# Editing a nanobody against a YdhG-like protein

The starting design is a nanobody that sits mainly against the helices of its target, a YdhG-like domain-containing protein from the Terrabacteria group.

Target sequence: MSEILKPYQTVDEYMQQLPEDTLVFMLTVRETLQKTLPQAKEKISWSMPTFWDKKNIIHFAAHKNHMGLYPGVDAIIHFAYRLKGYKTSKGAIQFKYNEKIPLDLIADIAKWCYETGNHP

Starting nanobody: QVQLVESGGGLVQAGDSLTLSCAASGRTLILALLGWFRQHPGKEREFVASISRYLGTTYYADSVKGRFTISRDDVKNMVYLQMNSLKPEDTAVYYCAAGTGLSNVRSPESYDYWGQGTQVTVSS

Here is the predicted structure of the unmutated complex.
Amino acid sequence: MSEILKPYQTVDEYMQQLPEDTLVFMLTVRETLQKTLPQAKEKISWSMPTFWDKKNIIHFAAHKNHMGLYPGVDAIIHFAYRLKGYKTSKGAIQFKYNEKIPLDLIADIAKWCYETGNHP
Amino acid sequence: QVQLVESGGGLVQAGDSLTLSCAASGRTLILALLGWFRQHPGKEREFVASISRYLGTTYYADSVKGRFTISRDDVKNMVYLQMNSLKPEDTAVYYCAAGTGLSNVRSPESYDYWGQGTQVTVSS
Repeated sequence: MSEILKPYQTVDEYMQQLPEDTLVFMLTVRETLQKTLPQAKEKISWSMPTFWDKKNIIHFAAHKNHMGLYPGVDAIIHFAYRLKGYKTSKGAIQFKYNEKIPLDLIADIAKWCYETGNHP
Repeated sequence: QVQLVESGGGLVQAGDSLTLSCAASGRTLILALLGWFRQHPGKEREFVASISRYLGTTYYADSVKGRFTISRDDVKNMVYLQMNSLKPEDTAVYYCAAGTGLSNVRSPESYDYWGQGTQVTVSS
């Protein structure tokens, strides 16, 4: 569940509202995704920060104790072995703020979504 | 609100080195990109170098690559530009700049906050 936020239309506006410790986590992931998907644009879709190129590629959002990554159901199935140890639900993966950020895993998921056209 | 203050400019001879510093203050955690632009008299600002906040990815204009090095100190909220092998054509006002996004890192439009500038003059 996302924090209660003031209205936002851009990813920058979304990020500017986050608490400091959540902000560092979220901005690190954002930078990783931008580097991984240099041709994608950032936008708000489904009320979440989103990387997009003609279609939504992947969403990510801050919750109270974790970041949610939303690559879609097919990505979670494809990466199931590497996702052992993480909480998952339909189309969503949880990354706790108090654990090391698995940046390579996040990047691989995003790259797979983009290259295969599998998206949320 | 973010404020940027440059220092370290001055008059040097061709071939000399100089280090520019930029102190960032305010809500600096929102900054994803920090960098340097320069403006020659009568010209538009041109990109020099930038560094991403969290992964430390560096970007350089071709004209300075190999001579200039950008670095940062997150604890002090400082960004530095080490300028080696200076040439008269490096003479310009150098501006520290910061942006909250990572798109179009070489474009001035990608930077939301700007310093007041510091003069670097390289005599032949």

Numbering is sequential along each chain, without an antibody scheme. All structures and binding outcomes here are computed, not measured.

In CDR1, R27 hydrogen-bonds to the backbone of target Q16, and L29 rests on target E20 and V24. In CDR2, S52, Y54 and L55 all hydrogen-bond to target E31, while Y54 covers target L27 and T28. In CDR3, T100 bonds to target D12 and R30, and L102 lies against target E31 and Q34.

## A32I, Y54F and P108E

What happens when each of the nanobody's three CDRs takes an edit?

Prediction: binding is improved. Where A32 made no lasting contact, I32 meets target L27, R30 and E31, plausibly filling a gap. F54 keeps tyrosine's contacts and also leans on target E31, while position 108 stays off the interface. Nearby, T57 gains a hydrogen bond to target K35. Credit cannot be divided here, but all three edits enter the current lead.

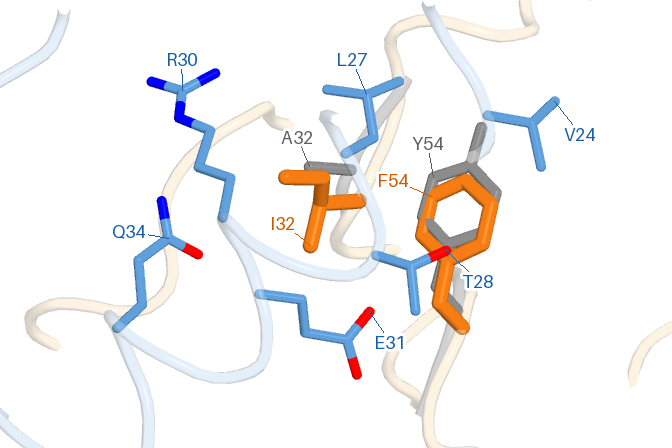
Y54F and A32I near target L27, T28, R30 and E31, with old side chains gray, new ones orange and target residues blue. In every panel, a dashed line is a polar contact in that particular model; the discussion ignores those that don't recur across predictions.

## L29H

Can histidine replace this CDR1 leucine?

Prediction: binding is greatly reduced. L29 lies against target E20, L23 and V24, but the variant cannot be placed reliably. A rigid polar ring may fit that partly hydrophobic patch poorly.

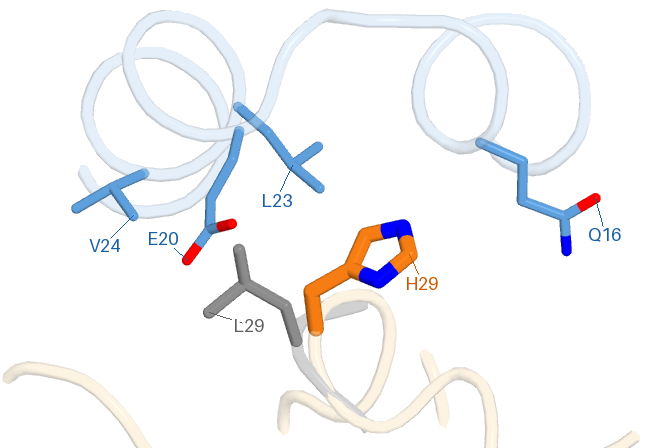
L29H, overlaid on the lead's pose, near target E20, L23 and V24.

## L29F, G56A and L102I

How do two hydrophobic swaps and an added methyl group fare?

Prediction: the effect is strongly negative, and the binding position becomes uncertain. In the lead, L29 meets target L23 and its neighbours, G56 grazes target E31, and L102 rests on target E31 and Q34. Any of the edits could disturb that fit.

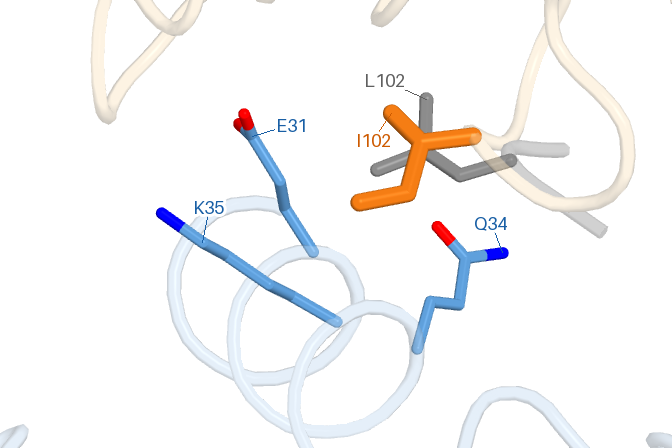
L102I beside target E31, Q34 and K35.

## R27D, L29Q and I32L

What if CDR1 changes at three places?

Prediction: binding drops sharply, with no dependable pose. The edits reverse the charge of R27, which bonds to the backbone of target Q16 and L18, make position 29 polar, and reshape the side chain covering target L27. Their separate effects are unknown.

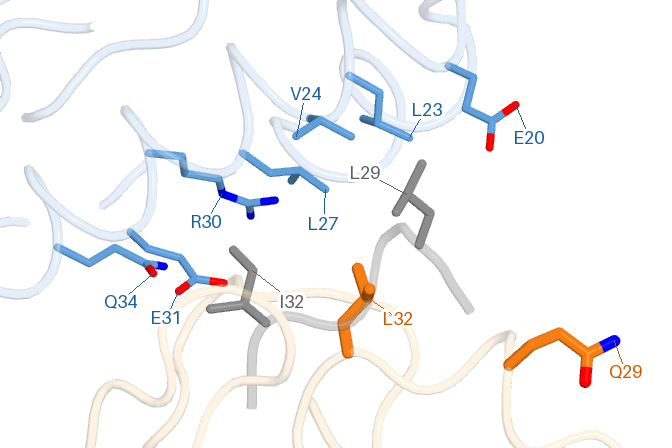
I32L and L29Q near target E20, L23, V24, L27 and E31.

## S52G

Does a small CDR2 serine matter?

Prediction: binding is much reduced without it. S52 hydrogen-bonds to target E31, and the glycine variant finds no clear placement. Losing the hydroxyl, or loosening the loop, could explain this.

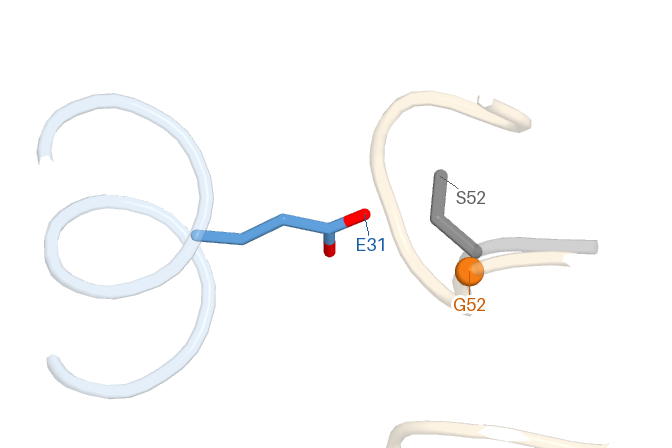
S52G next to target E31.

## L29I

Is leucine's isomer an equivalent at position 29?

Prediction: the effect is large and negative, leaving the pose unresolved. Isoleucine is just as hydrophobic but branches nearer the backbone, so shape probably matters beside target E20, L23 and V24.

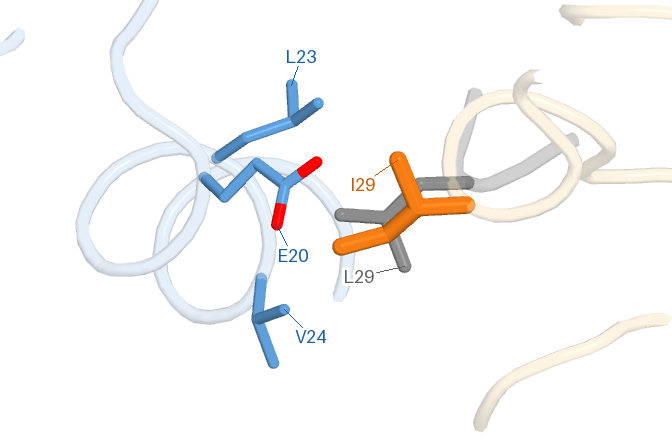
L29I facing target E20, L23 and V24.

## I30Q

What does a polar side chain do one step along CDR1?

Prediction: binding falls steeply. I30 sits against target Q16, and with glutamine no trustworthy complex emerges. The site may need a compact nonpolar group.

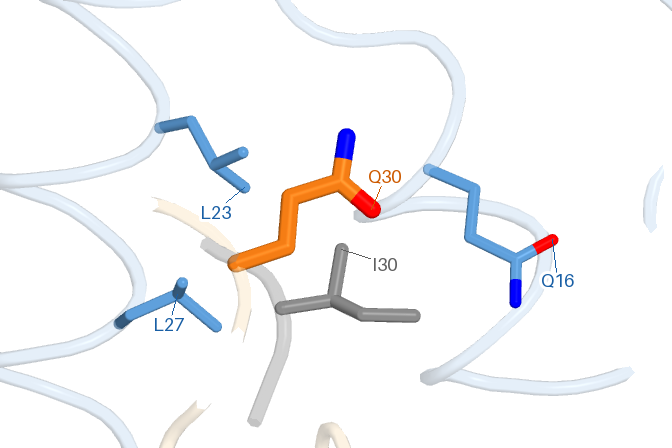
I30Q near target Q16, L23 and L27.

## L102F

How is an aromatic ring received in CDR3?

Prediction: binding is greatly reduced, and the model cannot settle on a placement. The ring may be too broad for the space leucine occupies against target E31 and Q34.

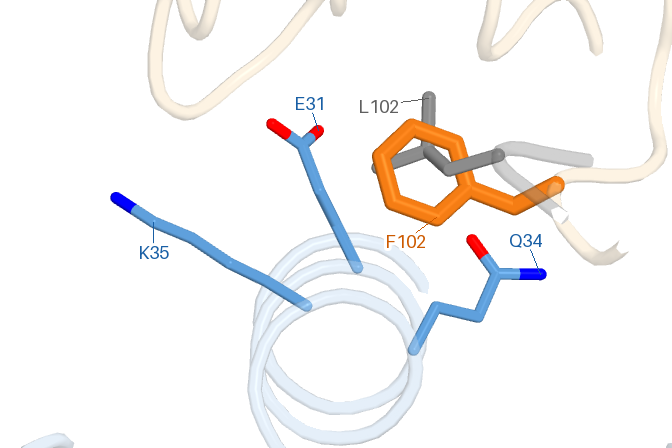
L102F alongside target E31, Q34 and K35.

## G101P

What comes of stiffening CDR3?

Prediction: a strongly negative effect follows, with the pose in doubt. G101 only brushes target Q34, but proline restricts the backbone and could displace the neighbouring T100 and L102.

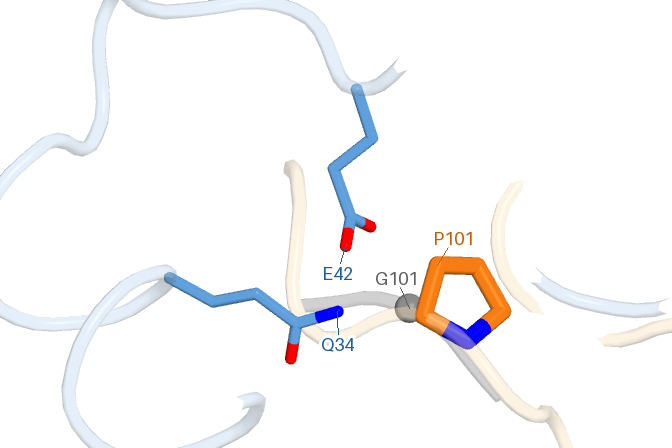
G101P, overlaid on the lead's pose, near target Q34 and E42.

## R27W

Can tryptophan stand in for the CDR1 arginine?

Prediction: binding is reduced. R27 bonds to the backbone of target Q16 and L18, whereas W27 holds no lasting contact. L29 also loses target V24, and I32 loses target R30 and E31, suggesting that arginine helps position the loop.

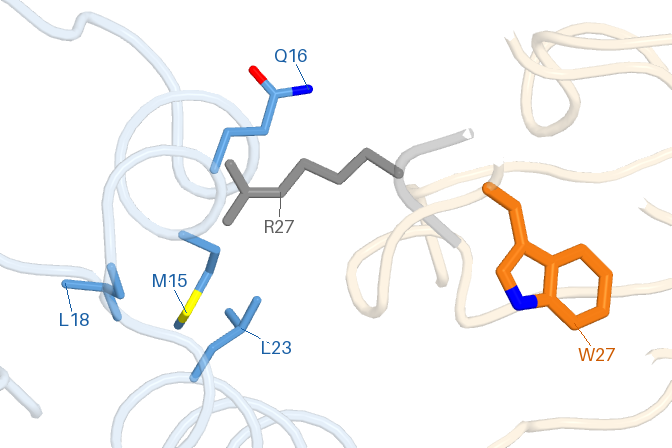
R27W near target M15, Q16, L18 and L23.

## F54R

What about arginine in CDR2, close to a target glutamate?

Prediction: binding is heavily reduced, and no reliable arrangement appears. F54 covers target L27, T28 and E31. An aromatic face probably serves this surface better than a flexible charged chain.

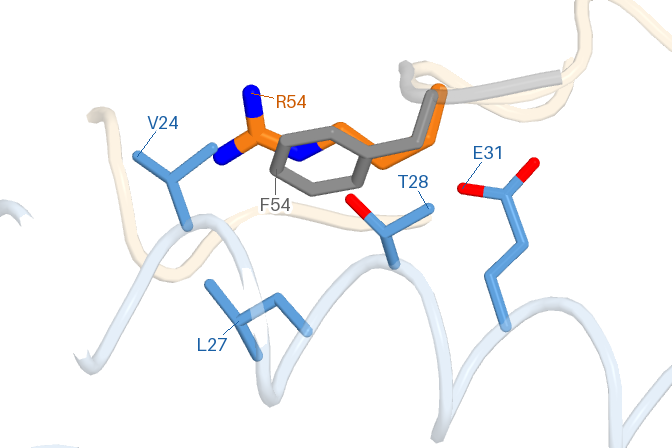
F54R against target V24, L27, T28 and E31.

## S103R

And arginine in CDR3?

Prediction: the effect is positive. S103 hardly reaches target P38, while R103 lies along target K41, and L102 gains contact with target K35. The added contact apparently outweighs bringing two positive charges together. S103R joins the current lead, although L29 loses touch with target V24.

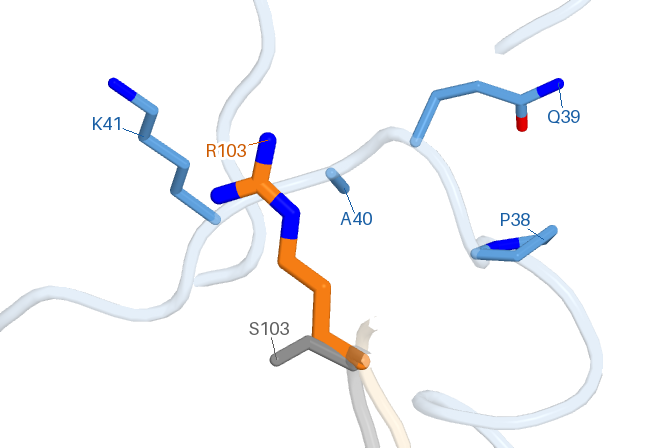
S103R beside target P38, Q39, A40 and K41.

## G101S

How does serine fare in place of the CDR3 glycine?

Prediction: binding is improved. Like glycine, S101 skims target Q34, now along with target E42, and R103 gains a hydrogen bond to the backbone of target A40. Serine may steady the loop without proline's constraints. The edit is kept, though L29 slips away from target L23.

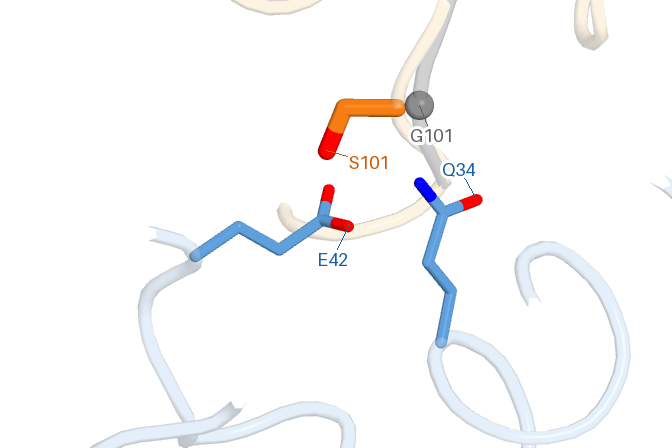
G101S near target Q34 and E42.

## L29N

What does a short amide do at position 29?

Prediction: the effect on binding is positive, and N29 enters the current lead. By now L29 only grazes the target, whereas N29 settles against target L23. I30 gains contact with target D12 and L23, and I32 with target L27. A smaller side chain, unbranched near the backbone, may let CDR1 sit closer. Histidine and isoleucine were tried on an earlier lead, so the comparison is imperfect.

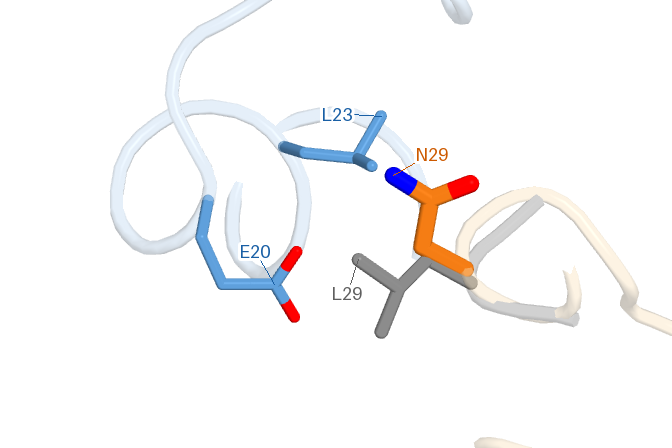
L29N beside target E20 and L23.

## N29D, L55H and T57V

What follows from an acid in CDR1 and two swaps in CDR2?

Prediction: binding is far weaker, with no credible placement. D29 puts a charge where asparagine met target L23, H55 replaces a leucine resting on target E31 and T32, and V57 lacks the hydroxyl available for bonding to target K35. No single edit can be blamed.

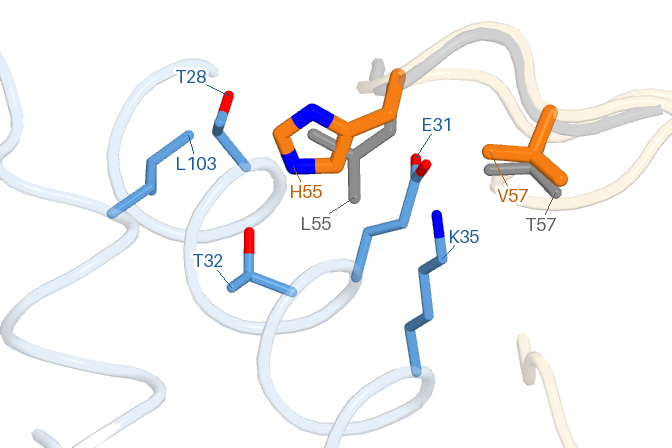
L55H and T57V, overlaid on the lead's pose, near target E31, T32 and K35.

## S52K

Could lysine at position 52 pair with target E31?

Prediction: binding is sharply reduced, and the pose becomes unreliable. Serine both touches and hydrogen-bonds to that glutamate, and lysine may simply be too long. Together with S52G, this points to a need for a small polar side chain.

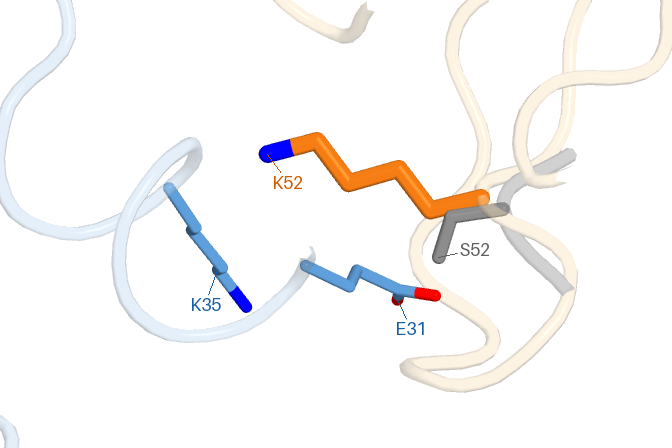
S52K near target E31 and K35.

## I32A

What if position 32 returns to alanine?

Prediction: the effect is strongly negative, leaving no well-defined complex. Alanine probably cannot span target L27, R30 and E31 as isoleucine does. This isolates I32 as important in the current lead.

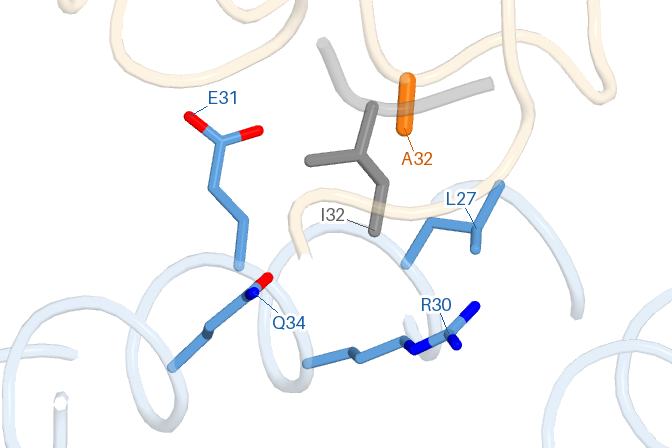
I32A facing target L27, R30, E31 and Q34.

## The final design

The best design carries L29N, A32I, Y54F, G101S, S103R and P108E. Its predicted binding is greatly improved over the start, and its interface is modelled with confidence.

Final nanobody: QVQLVESGGGLVQAGDSLTLSCAASGRTNILILLGWFRQHPGKEREFVASISRFLGTTYYADSVKGRFTISRDDVKNMVYLQMNSLKPEDTAVYYCAAGTSLRNVRSEESYDYWGQGTQVTVSS

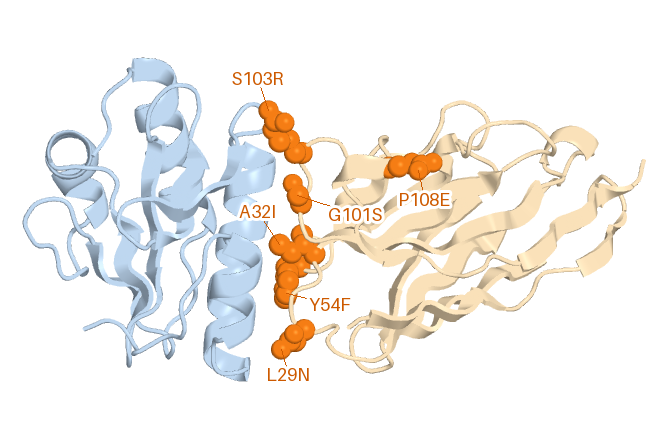
The final complex, with the target pale blue, the nanobody pale orange and side chains that differ from the start as orange spheres.

## What this target wants

The predictions favor a close fit around target L27 and E31. On the nanobody, that means isoleucine at 32, an aromatic ring at 54 and a small hydrogen-bonding serine at 52. Backbone hydrogen bonds from nanobody residues 53 to 55 also converge on target E31, while T57 bonds to target K35.

In CDR1, they favor arginine at 27 near target Q16, compact asparagine at 29 against target L23, and nonpolar isoleucine at 30. In CDR3, T100 bonds to target D12, and the preferred residues are serine at 101, leucine at 102 against target Q34 and K35, and arginine at 103 reaching target A40 and K41.

The computed results argue against shrinking nanobody positions 32 or 52, and against long positive side chains at 52 or 54 despite the nearby target glutamate. They also disfavor tryptophan at 27, histidine or isoleucine at 29, glutamine at 30, proline at 101 and phenylalanine at 102.